The starting design is a 67-residue minibinder that lays two helices against the putative protein adenylyltransferase MJ0604 from Methanocaldococcus jannaschii. All structures and binding effects described here are computed predictions, not laboratory measurements.

Target sequence: MNEEKAIKEFVNALKSKYRGRIKKIILFGSYARGDYTEESDIDILIVGDVDFDYVIDLCTKLLLKYGVVINAIVESEELFNKKINWSFHRNVLEEGRVLY

Starting binder sequence: HAIVRRPLDLLAKAIDQHTRAVARLLDLVANGTDGEIVTMNAVHAYFTARILDQWIESYDGYARMLQ

The binder's second helix supplies most of the interface. Its Met40 rests among target Ile73, Trp86, Phe88 and His89, its Phe47 lies against a largely hydrophobic patch around target Phe52 and Ile56, and its Arg50 forms a salt bridge with target Asp53. On the first helix, binder Leu10 meets target Leu63 and Leu64, and binder Arg20 pairs with target Asp41. Each design below mutates the binder and is compared with the reference, meaning the best design so far.

The first design combines p.Phe47Leu, p.Thr48Ser and p.Arg50Asn on the second helix, and is predicted to bind far worse. It cannot be placed reliably on the target, so its contacts are unknown. Leucine removes an aromatic ring, serine trims a residue that only grazes target Asn71, and neutral asparagine cannot keep the salt bridge to target Asp53. These effects cannot be separated.

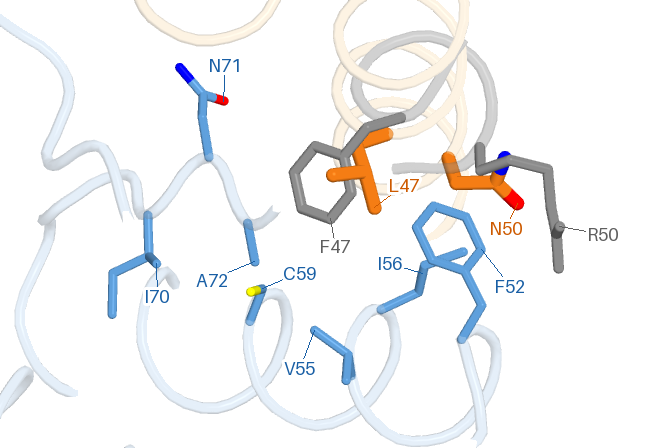
Binder mutations p.Phe47Leu and p.Arg50Asn near target Phe52, Ile56 and Asn71, with old side chains gray, new ones orange and target residues blue. These views use one predicted model apiece and draw its polar contacts as dashes; only those that persist from model to model count as bonds in the text.

With p.His44Ser, on the second helix, predicted binding is improved. The histidine leans on target Asn71, whereas the small serine only brushes target Asn71 and Ile73. Binder Gln17 gains a hydrogen bond to the backbone of target Ile70, and binder Gln54 gains one to target Thr60, so less bulk may let the helices settle better in this arrangement. This design becomes the reference.

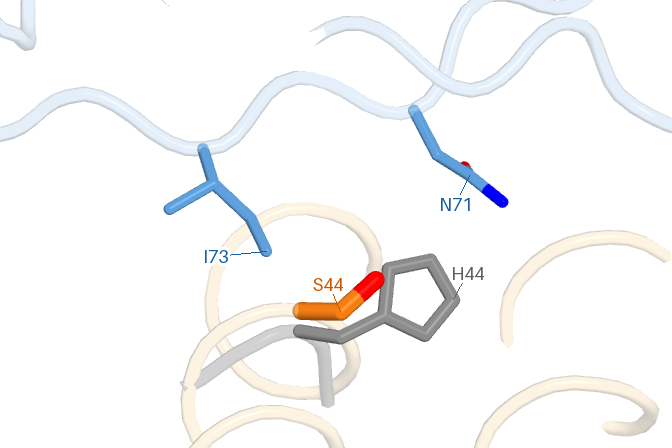
Binder mutation p.His44Ser beside target Asn71 and Ile73.

Pairing p.Met40Tyr with p.Phe47Val greatly reduces predicted binding, and no trustworthy complex emerges. A rigid tyrosine may fit poorly where flexible methionine nestles among the target's aromatic rings, while valine has less reach toward the target's Phe52 patch. Neither mutation can be blamed individually from this design.

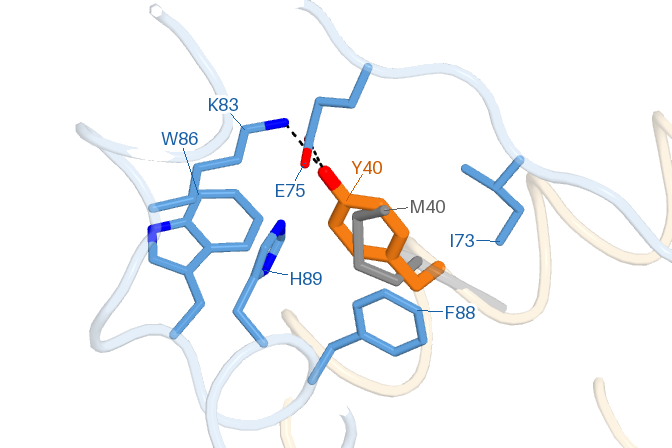
Binder mutation p.Met40Tyr among target Ile73, Trp86, Phe88 and His89.

The mutation p.Ile37Asp, early in the second helix, is predicted to be slightly harmful. Isoleucine rests against target Ser87, while aspartate makes only glancing contact with target Ser87 and Phe88. Farther along, binder Gln54 and Trp55 lose their contacts with target Thr60, which may contribute to the small cost. The reference stands.

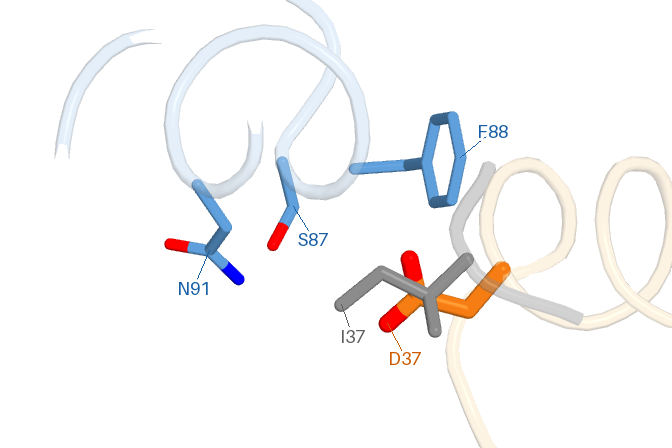
Binder mutation p.Ile37Asp near target Ser87, Phe88 and Asn91.

A design carrying p.Glu36Asp and p.Phe47His is predicted to bind much worse. The shorter acid still touches target Trp86 but loses the hydrogen bond to the backbone of target Ser87. Histidine keeps target Phe52, meets target Ile73 and hydrogen bonds to the backbone of target Ala72, while giving up target Val55, Ile56 and Cys59. Shorter reach, added polarity in a hydrophobic patch, or both could be responsible.

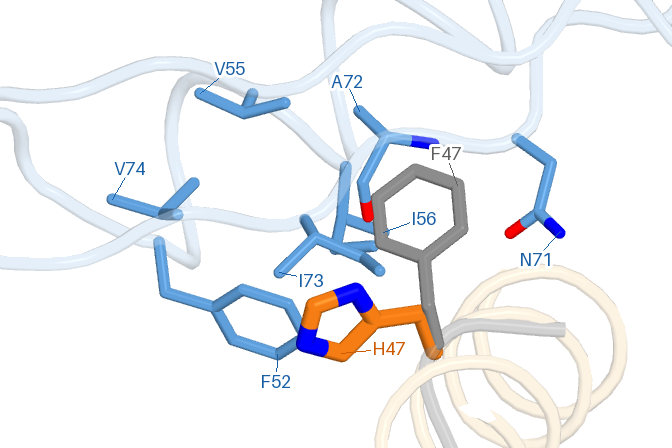
Binder mutation p.Phe47His with target Phe52, Ile56, Ala72 and Ile73.

Introducing p.Ala21Lys and p.Thr39Glu together greatly improves predicted binding. On the first helix, alanine has no lasting contact, but lysine reaches target Asp41 and Asp43 and forms salt bridges. On the second, glutamate keeps threonine's contact with target Trp86 and adds a salt bridge to target Lys83. The binder also shifts, bringing its Leu11 against target Leu64 and its Ala14 against target Leu63. Complementary charge is a plausible explanation, although the credit belongs to the pair. Both mutations join binder Ser44 in the new reference.

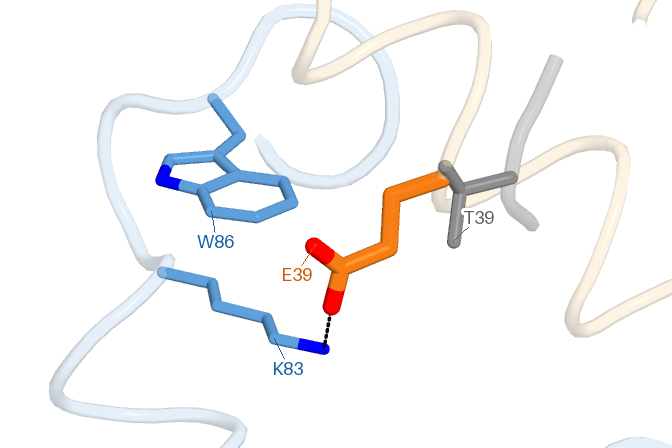
Binder mutation p.Thr39Glu beside target Lys83 and Trp86.

After p.Lys21Arg and p.Gln54Arg, predicted binding is essentially unchanged. Binder Arg21 preserves the salt bridges to target Asp41 and Asp43, suggesting that either positive side chain can serve. Binder Arg54 stays against target Ile56 and adds a salt bridge to target Asp57, but hydrogen bonds elsewhere are both lost and gained. An extra charge pair need not bring a net benefit, and neither mutation is kept.

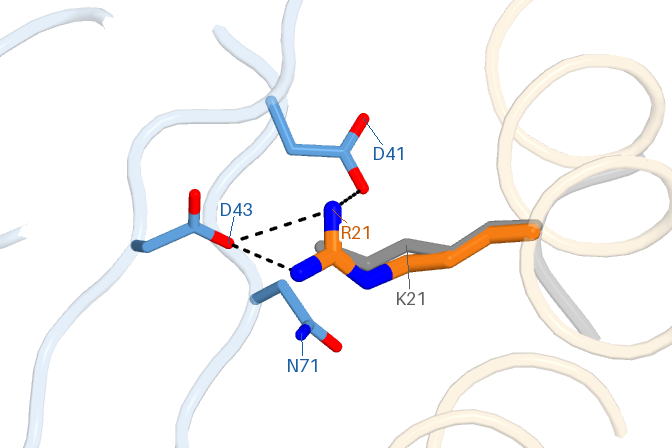
Binder mutation p.Lys21Arg with target Asp41, Asp43 and Asn71.

The combination of p.Ile37Asp, p.Ser44His and p.Ser58Thr is predicted to be slightly helpful. Binder positions 37 and 58 remain at the fringe, near target Ser87 and Thr60 respectively. Where serine scarcely reaches target Ile73, the restored histidine lies against target Phe28 and Ile73 and hydrogen bonds to target Asn71. Histidine may suit the shifted binder better than it suits the starting arrangement, though its effect is not isolated here. All three mutations pass into the reference.

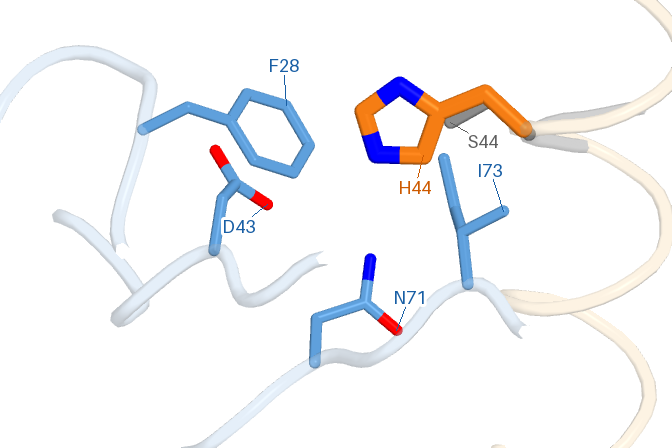
Binder mutation p.Ser44His among target Phe28, Asn71 and Ile73.

The single mutation p.His44Asn is predicted to be harmless, but brings no clear gain and is not adopted. Asparagine retains the hydrogen bond to target Asn71 and the contact with target Ile73 while losing target Phe28. The histidine ring therefore appears dispensable.

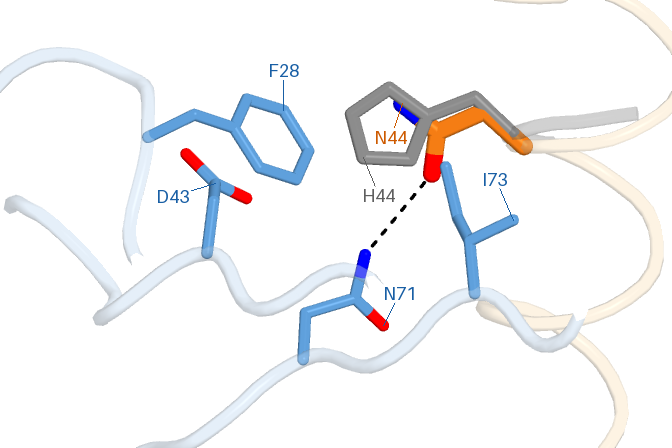
Binder mutation p.His44Asn near target Phe28, Asn71 and Ile73.

On the first helix, p.Arg6Leu, p.Ala14Val and p.Gln17Asn together reduce predicted binding. Leucine cannot replace arginine's hydrogen bond to the backbone of target Leu64, and the shorter asparagine loses glutamine's hold on the backbone of target Glu39. Valine keeps target Leu63 and adds target Val69. The lost hydrogen bonds are a reasonable explanation, but the bulkier valine may also play a part.

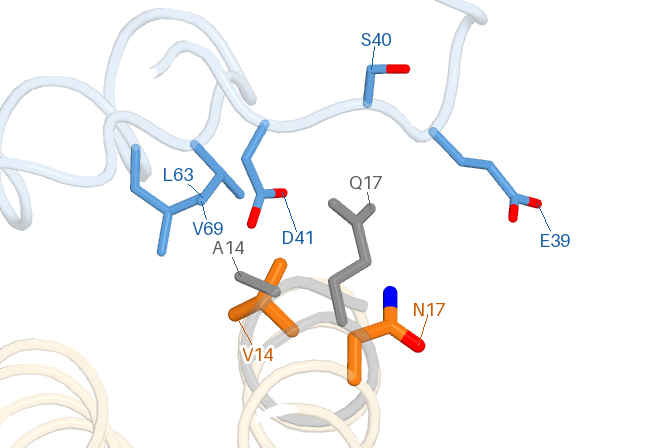
Binder mutations p.Ala14Val and p.Gln17Asn with target Glu39, Leu63 and Val69.

Combining p.His44Leu with p.Thr48Ser leaves predicted binding about the same. Leucine gives up the hydrogen bond to target Asn71 and sits against target Ile73 and Phe88, while serine keeps threonine's hydrogen bond to that asparagine. New hydrophobic contact may offset the losses, which include the salt bridge from binder Glu39 to target Lys83. The reference is retained.

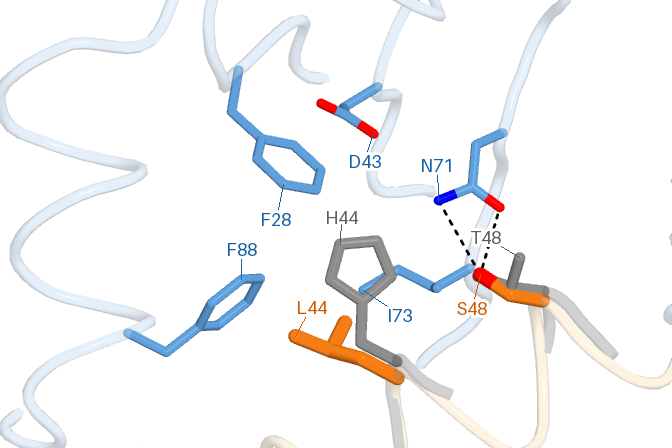
Binder mutations p.His44Leu and p.Thr48Ser near target Asn71, Ile73 and Phe88.

On its own, p.Thr48Ser is predicted to be harmful. The hydroxyl still bonds to target Asn71, but the close packing against that residue disappears with threonine's methyl group. The methyl seems useful alongside binder His44, whereas the preceding design suggests that leucine at position 44 can compensate for its absence.

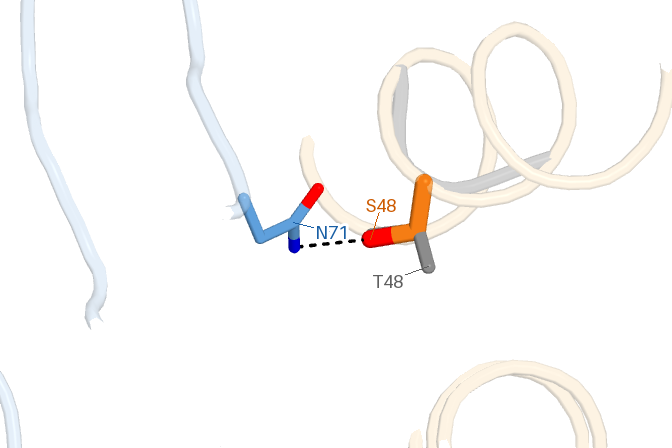
Binder mutation p.Thr48Ser beside target Asn71.

With p.His18Arg and p.Glu36Ile, the design is predicted to bind far worse. On the first helix, arginine trades histidine's hydrogen bond to target Asn71 for a salt bridge to target Asp41. Isoleucine still touches target Trp86 but cannot hydrogen bond to it, and binder Glu39 loses its salt bridge to target Lys83. The disrupted polar contacts may outweigh the new one, with either mutation potentially responsible.

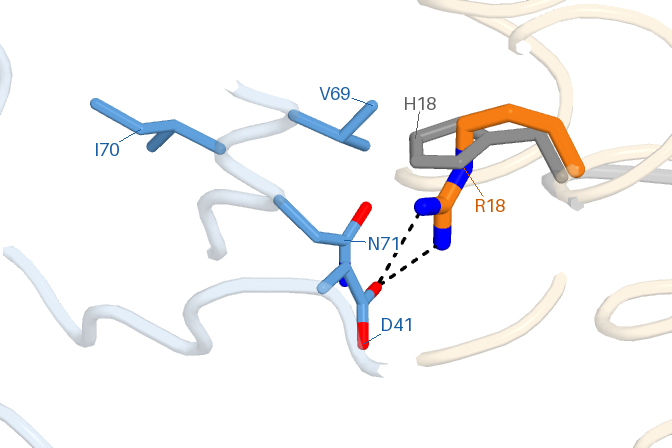
Binder mutation p.His18Arg among target Asp41, Val69 and Asn71.

When p.Phe47Val is made alone, predicted binding is roughly unchanged. Phenylalanine in this reference touches target Phe52, Ile73 and Val74, and valine keeps only the first of these. The contacts do not explain why this loss is tolerated. The poor predictions for earlier designs altered here may reflect their accompanying mutations or the binder's earlier placement. Valine is not carried forward.

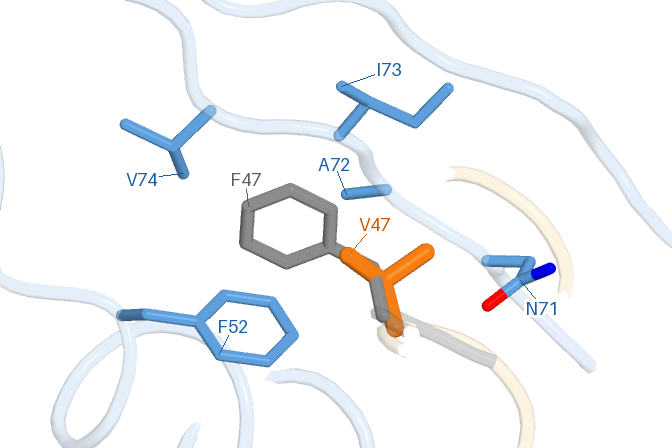
Binder mutation p.Phe47Val with target Phe52, Ile73 and Val74.

The best design overall carries p.Ala21Lys, p.Ile37Asp, p.Thr39Glu and p.Ser58Thr, with histidine back at binder position 44. Its interface is modelled with confidence, and it is predicted to bind far better than the start.

Final binder sequence: HAIVRRPLDLLAKAIDQHTRKVARLLDLVANGTDGEDVEMNAVHAYFTARILDQWIETYDGYARMLQ

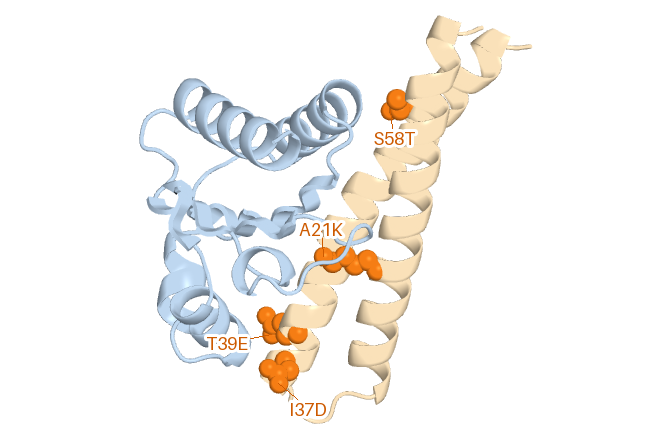
The whole final complex, with the target pale blue, the binder pale orange and side chains that differ from the start as orange spheres.

For this target, the predictions favor complementary charges around a hydrophobic center. The strongest support is for a positive side chain at binder position 21, facing target Asp41 and Asp43, together with glutamate at binder position 39, facing target Lys83. Nonpolar contact comes from binder Met40 near target Trp86 and Phe88, binder Phe47 and Ile51 at target Phe52, and binder Leu10, Leu11 and Trp55 around target Leu63 and Leu64. In this setting, binder position 47 accepts phenylalanine or valine, position 44 accepts histidine or asparagine, and position 48 prefers threonine when His44 is present.

The predictions also favor keeping the polar contacts of binder Arg6, Gln17, His18, Glu36 and Arg50, and avoiding tyrosine at binder position 40, although that evidence comes only from combined mutations. They give no support to adding a salt bridge at the expense of established hydrogen bonds.